# Fitting a nanobody to TB7.3

How can a binder cover a greasy patch that is ringed with negative charge? Burying nonpolar side chains is favorable, but stripping water from nearby carboxylates is costly unless they find polar partners. That was the problem posed by a site on the biotinylated protein TB7.3 from Mycobacterium tuberculosis.

The target sequence: AEDVRAEIVASVLEVVVNEGDQIDKGDVVVLLESMKMEIPVLAEAAGTVSKVAVSVGDVIQAGDLIAVIS

The starting nanobody: QLQLVESGGGLVQPGGSLRLSCEASGFLSPGSIVGWYRQAPGKQRELVAFILTGVFIKYADSVKGRFTISRDNAKNTVYLQMNSLRPEDTAIYYCAKLEWDYELGSVVPLDYWGKGTPVTVSS

Folding the sequences together gives this model.
């Protein structure tokens, strides 16, 4: 399993994937906003999205879980 | 193997419209980044537009306000609606799967190119 985690403080603008989706390495998982910049968060490996831990509008901190890919 | 197939090109008069389609033959996840490039005779291939998410879409300055990229996940297809066409839009148009480059703050194409779909804007 691969944990997708925030690297910076940000708000969640868009959640692109749902639990059960198949994804490839480099695919967008969520779109974040930090300091008025839009920052995509990418999958680091291919797999199935087993958990989505964030919702649109959430404010998250560095290290917070975004999704799990199995 | 993923293949992206372009269609919808043709001959059109200045001020006319065309809708290009980019249909994936294999799996194209909802997180896939897709864009359109074009290459005019004697010029380098240039990025026209890309769609990263439903809310993250970018256009080249030369086409802003005239072109619209969109995505229909149910049909596994990305579209480029081209309005108010000009002779300088004449080119072969290619769609491509892209990857995000954090250092560039933008996209770079993966190294797969199809035949493209030719667009000619001429009286």

Nothing here was measured: the structures were predicted, and each effect on binding was judged from the modelled interface. Numbering runs sequentially along each chain, without an antibody scheme.

At the start, the binder's CDR1 loop lay along the target from Q22 to V28. CDR2 faced target E14, E38 and a nonpolar patch including V16, V28 and L31, while CDR3 reached target D24, D27, P40 and L42. Each trial put mutations into the baseline, meaning the best binder design so far.

## Trial 1: S29L and Y102T

Binder S29 in CDR1 hydrogen-bonded to target D27, while Y102 in CDR3 covered target P40 and L42 and bonded to the P40 backbone. With S29L and Y102T, computed binding went down sharply. The binder could no longer be placed reliably, perhaps because two anchors had been disturbed at once.

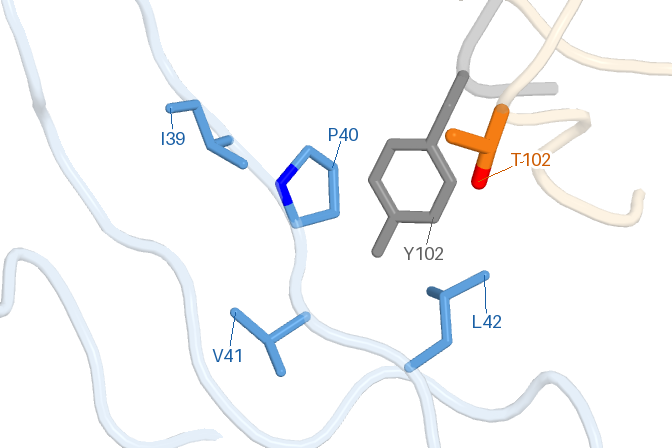
Y102T is shown with the old side chain gray, the new one orange and target I39 to L42 blue. The close-ups each come from a single predicted structure, whose polar contacts are dashed; the text goes by what most predictions agree on, which may be fewer bonds.

## Trial 2: L52F and V55N

In CDR2, L52F enlarged a leucine touching target V28 and P40, and V55N replaced a valine beside target E14. Predicted binding was far weaker. The phenylalanine traded P40 for target V16, and the asparagine hydrogen-bonded to E14. The rigid ring may have fitted poorly, though either mutation could have been responsible.

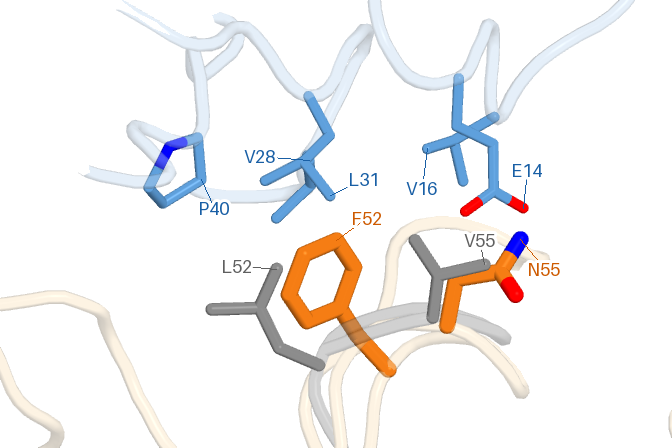
L52F and V55N appear with target E14, V16, V28, L31 and P40.

## Trial 3: G31A and G54E

G31A and G54E replaced glycines whose backbones hydrogen-bonded to target V28 and E14, respectively. Computed binding went up slightly, and the pair entered the baseline. The alanine kept its backbone bond and settled against target D27, whereas the glutamate only grazed E14. The added methyl group plausibly helped, but it was not tested alone.

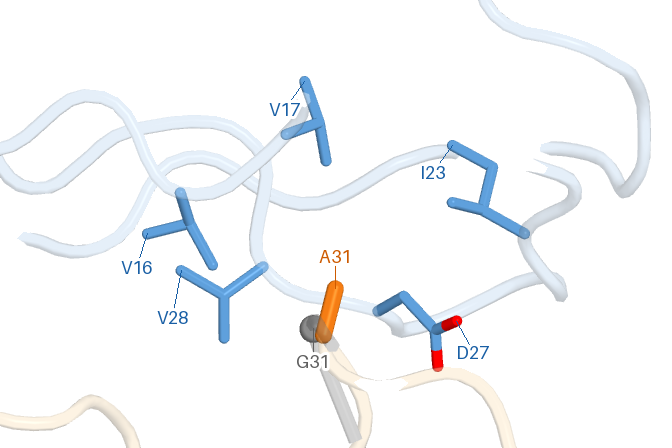
G31A appears among target V16, V17, I23, D27 and V28.

## Trial 4: S32A and S106T

S32A removed a CDR1 hydroxyl that skimmed target D27, and S106T changed a CDR3 residue with no lasting target contact. The pair was predicted to be tolerated, and the baseline stood. Neither replacement engaged the target any further, suggesting that these serines contributed little.

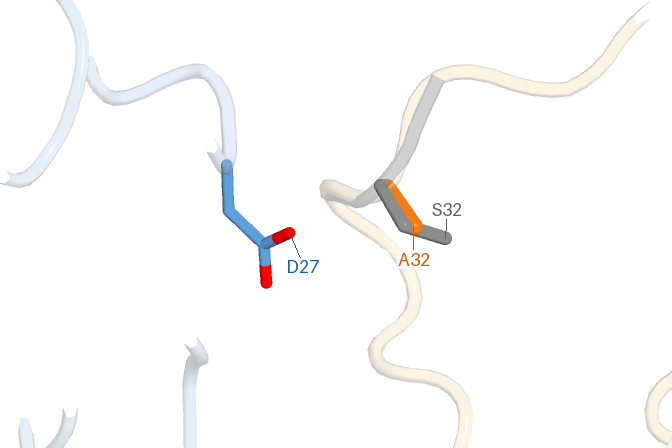
S32A appears beside target D27.

## Trial 5: A31W and E54Y

A31W and E54Y introduced aromatic rings where alanine met target D27 and V28 and glutamate brushed target E14. They were predicted to be severely damaging. No trustworthy arrangement of the complex emerged, so contacts offered no explanation. One possibility is that tryptophan crowded the backbone pairing with V28.

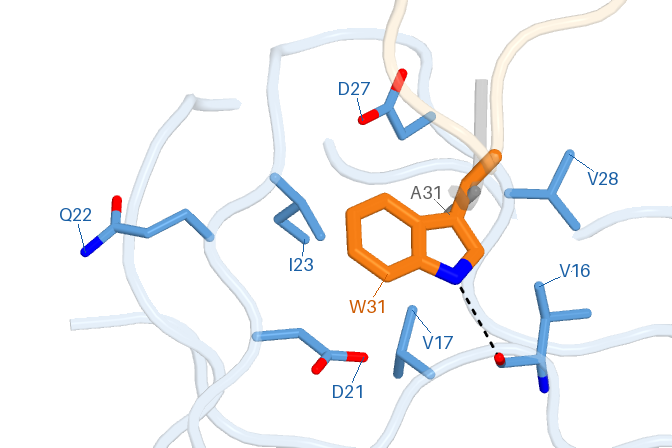
A31W appears with target V16, V17, D21, I23, D27 and V28.

## Trial 6: A31Y and F56R

A31Y replaced that same alanine, while F56R replaced a CDR2 ring lying against target L31 and E38. Computed binding held level, and neither was kept. The tyrosine preserved the backbone pairing, reached target V16, V17 and I23, and hydrogen-bonded to target D21. The arginine formed a salt bridge with E38. Other CDR2 contacts with target V28 and E14 disappeared, possibly cancelling the gains.

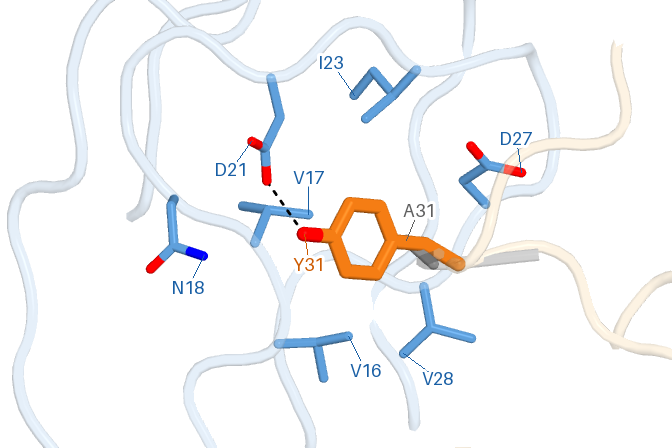
A31Y appears with target V16, V17, D21, I23, D27 and V28.

## Trial 7: F56L and E99Q

F56L shrank the side chain facing target L31 and E38, and E99Q neutralized a CDR3 glutamate without a stable partner. Predicted binding was essentially unchanged, so the baseline stayed. The leucine retained only L31, and the glutamine skimmed target G26 and L42. Binder L52 gained target V16 and L31 but lost P40, while binder F27 lost target Q22 and D24, perhaps an even exchange.

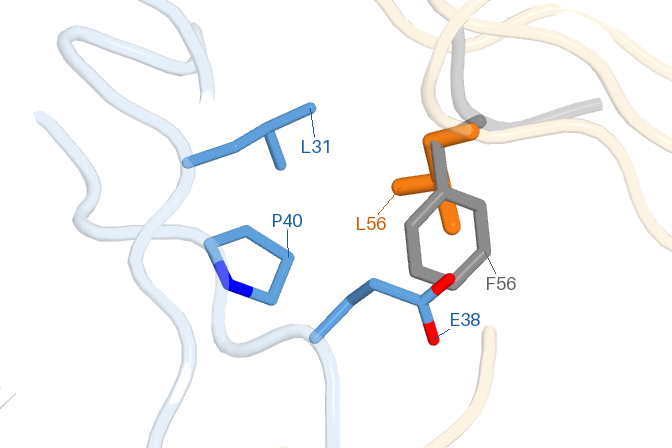
F56L appears with target L31, E38 and P40.

## Trial 8: E54R and K97N

E54R reversed a charge at the fringe of target E14, and K97N removed a CDR3 lysine salt-bridged to target D24. Computed binding went down. The arginine paired with E14 and bonded to the backbone of target V15, but the asparagine found no partner. Losing the lysine probably outweighed the new contacts.

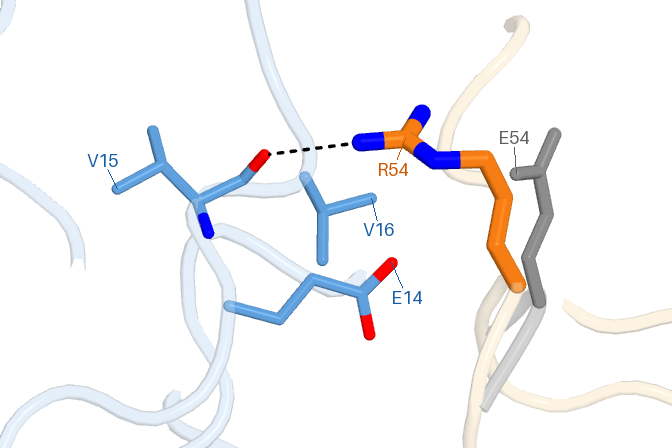
E54R appears with target E14, V15 and V16.

## Trial 9: S32N and K97Y

S32N lengthened the serine near target D27, while K97Y replaced the lysine paired with target D24. This combination was predicted to be very damaging. The asparagine hydrogen-bonded to D27, but the tyrosine made no lasting contact, and binder F27 and S29 lost interactions with the same target loop. That acidic loop seemed to need a positive partner.

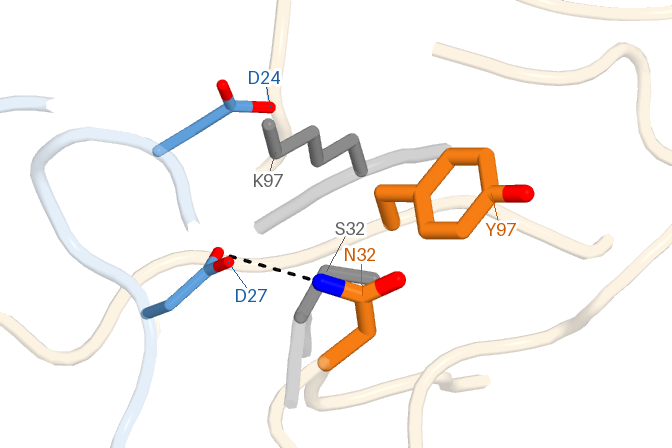
S32N and K97Y appear with target D24 and D27.

## Trial 10: S32K and V55R

S32K and V55R added positive charges where serine grazed target D27 and valine rested against target E14. Computed binding hardly moved, and both were set aside. The lysine formed salt bridges with target D24 and D27, and the arginine lay along target L13 and E14. Binder F27 and S29 lost contacts, however, so the new interactions may simply have displaced old ones.

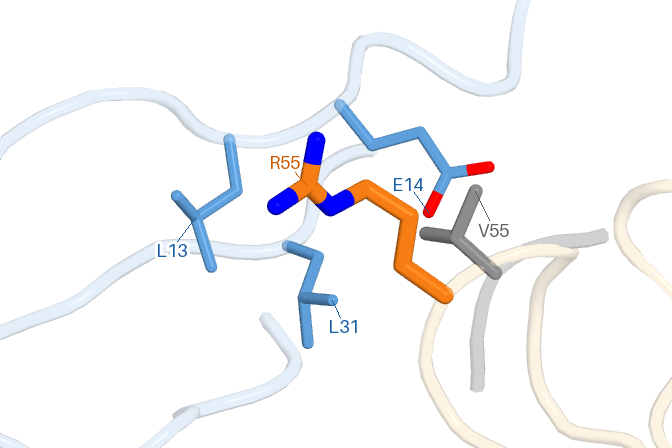
V55R appears with target L13, E14 and L31.

## Trial 11: P30K and F56L

P30K replaced a CDR1 proline that had no regular partner, and F56L again trimmed the ring touching target L31 and E38. Predicted binding was stronger, and this became the baseline. The lysine hydrogen-bonded to target N18 and formed a salt bridge with target D21, while the leucine kept L31. Because F56L had been part of a neutral pair, the lysine was the likelier contributor, though it was never isolated.

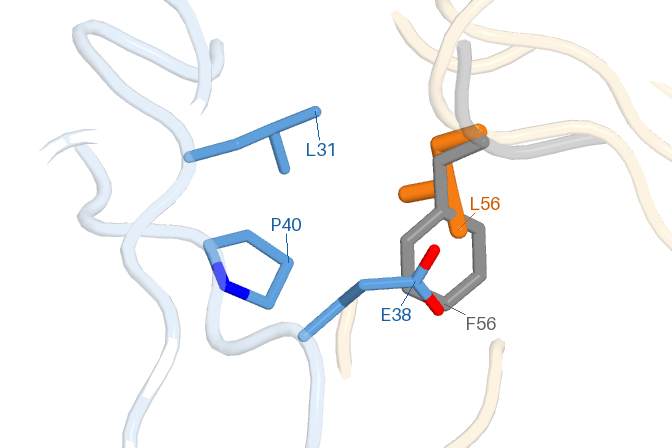
F56L is drawn beside target L31, E38 and P40.

## Trial 12: L52F and V55K

By now, binder L52 touched target V16, V28 and L31, and binder V55 touched target L13, E14 and L31. With L52F and V55K, predicted binding was weaker. The ring kept the same neighbors, the lysine lost L31, and binder F27 and S29 shed contacts. Both pairs containing L52F had fared poorly, suggesting that its bulk shifted the binder.

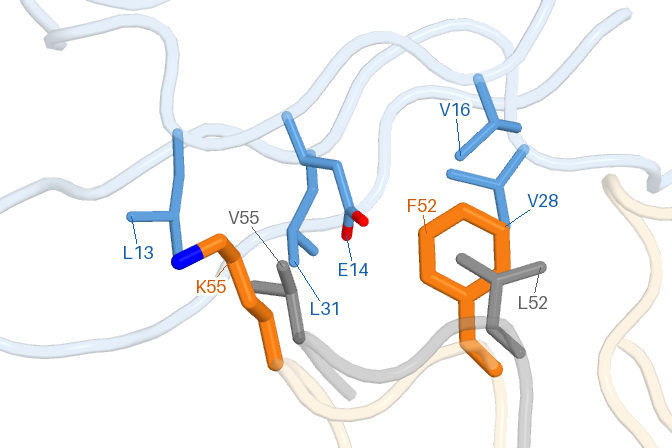
L52F and V55K appear with target L13, E14, V16, V28 and L31.

## Trial 13: V55L and Y102M

V55L extended that same valine, and Y102M replaced the tyrosine holding target P40 and L42. The mutations were predicted to be tolerated but were not kept. The leucine touched only target E14, and the methionine merely brushed target I39 and P40. The contacts did not explain why these losses cost so little.

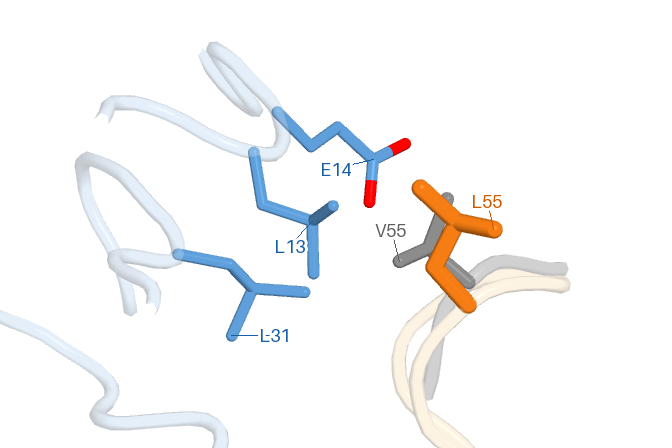
V55L appears with target L13, E14 and L31.

## Trial 14: K97N and Y102W

K97N removed a lysine now bridging target D24 and D27, and Y102W enlarged the ring over target P40 and L42. Computed binding went down steeply. The asparagine had no partner, the tryptophan met target I39 and P40 without tyrosine's hydrogen bond, and binder F27 lost its hold. The missing charge was again a likely cause, with the larger ring possibly adding to it.

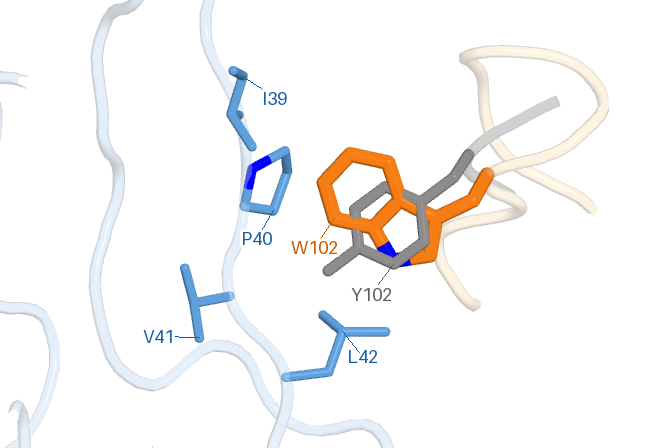
Y102W appears with target I39, P40, V41 and L42.

## Trial 15: V55R and E99Q

V55R replaced the valine against target L13, E14 and L31, while E99Q neutralized a glutamate now grazing target G26 and L42. Predicted binding stayed about the same, leaving the baseline in place. The arginine lay along L13 and E14 without a salt bridge, and the glutamine remained peripheral, which may be why the charge changes mattered little.

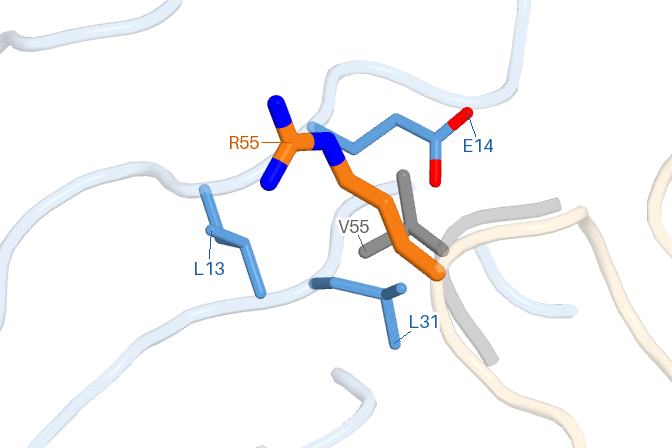
V55R is drawn beside target L13, E14 and L31.

## Trial 16: V55L and E99Q

V55L and E99Q changed the same two residues, with the same starting contacts. The pair was predicted to be slightly advantageous and joined the baseline. The leucine touched only target E14, and the glutamine lightly met target K25, G26 and L42. Each mutation had appeared in neutral trials, and the contacts left this small gain unexplained.

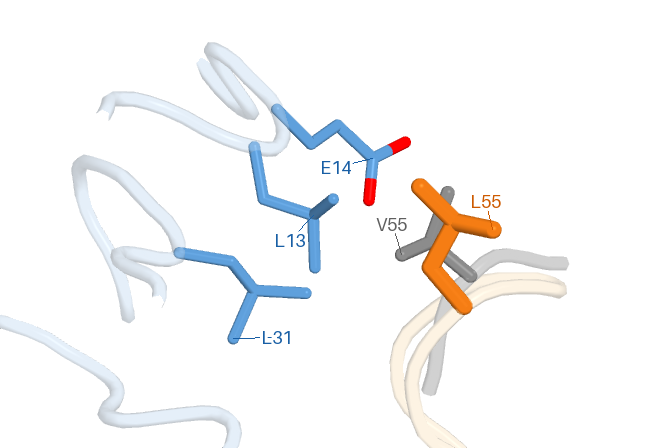
V55L is drawn beside target L13, E14 and L31.

## Trial 17: S32A and L98S

S32A changed the serine skimming target D27, and L98S replaced a CDR3 leucine with no persistent target contact. Computed binding was steady, and neither was adopted. Both positions stayed marginal to the interface, a plausible reason, although binder F27 lost its contacts without evident cost.

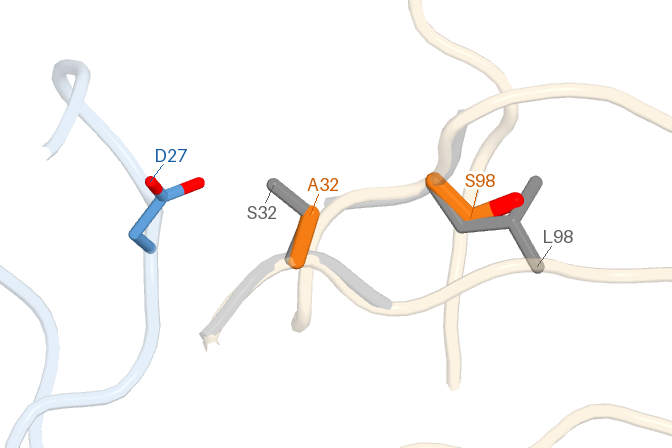
S32A and L98S appear with target D27.

## Trial 18: T53S and L55G

T53S and L55G trimmed two CDR2 side chains resting against target E14, to which the threonine also hydrogen-bonded. Predicted binding was weaker, so the baseline stood. Both new residues hydrogen-bonded to E14, the glycine through its backbone, but their close packing was gone. Hydrogen bonds apparently could not replace that fit, and glycine may also have loosened the loop.

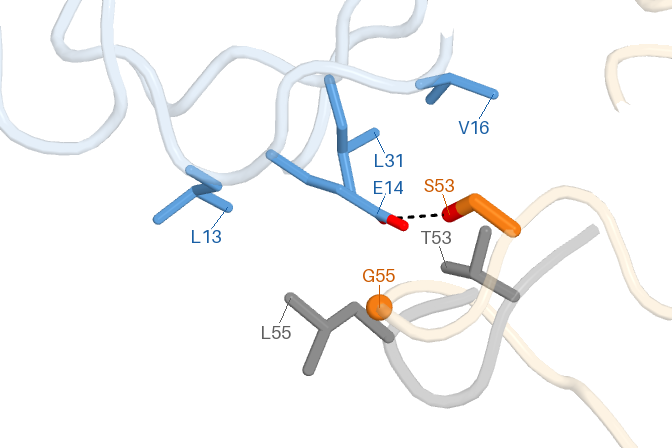
T53S and L55G appear with target L13, E14, V16 and L31.

## The final design

The best design came from trial 16 and carried P30K, G31A, G54E, V55L, F56L and E99Q. Its predicted binding was far stronger than the starting nanobody's, and its interface was modelled with confidence.

The final sequence: QLQLVESGGGLVQPGGSLRLSCEASGFLSKASIVGWYRQAPGKQRELVAFILTELLIKYADSVKGRFTISRDNAKNTVYLQMNSLRPEDTAIYYCAKLQWDYELGSVVPLDYWGKGTPVTVSS

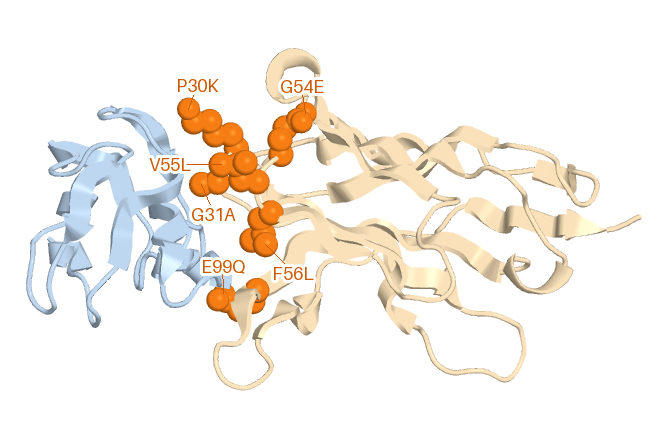
The final complex shows the target in pale blue, the binder in pale orange and the mutated side chains as orange spheres.

## What this target wants from a binder

The predictions favored well-placed positive charges, with binder K30 meeting target N18 and D21, K97 meeting target D24 and D27, and K58 meeting target E38. Every pair that removed K97 lowered computed binding, whereas pairs adding positive charge at binder position 32, 54, 55 or 56 brought no gain.

They also favored moderate aliphatic side chains over the nonpolar patch, with binder L52 against target V16, V28 and L31, and binder L56 against L31. Binder T53 and L55 supplied a hydrogen bond and close packing around target E14. Alanine at binder position 31 preserved the backbone pairing with target V28, although tyrosine was also accommodated. Binder W100 and Y102 covered target P40 and L42, with methionine tolerated at 102.

Because mutations came in pairs, the warnings remain inferences. The predictions argued against losing K97, placing phenylalanine at 52, or trimming 53 and 55 together, and against combining S29L with Y102T or A31W with E54Y. Overall, they favored a snug nonpolar center with lysines reaching the acidic rim.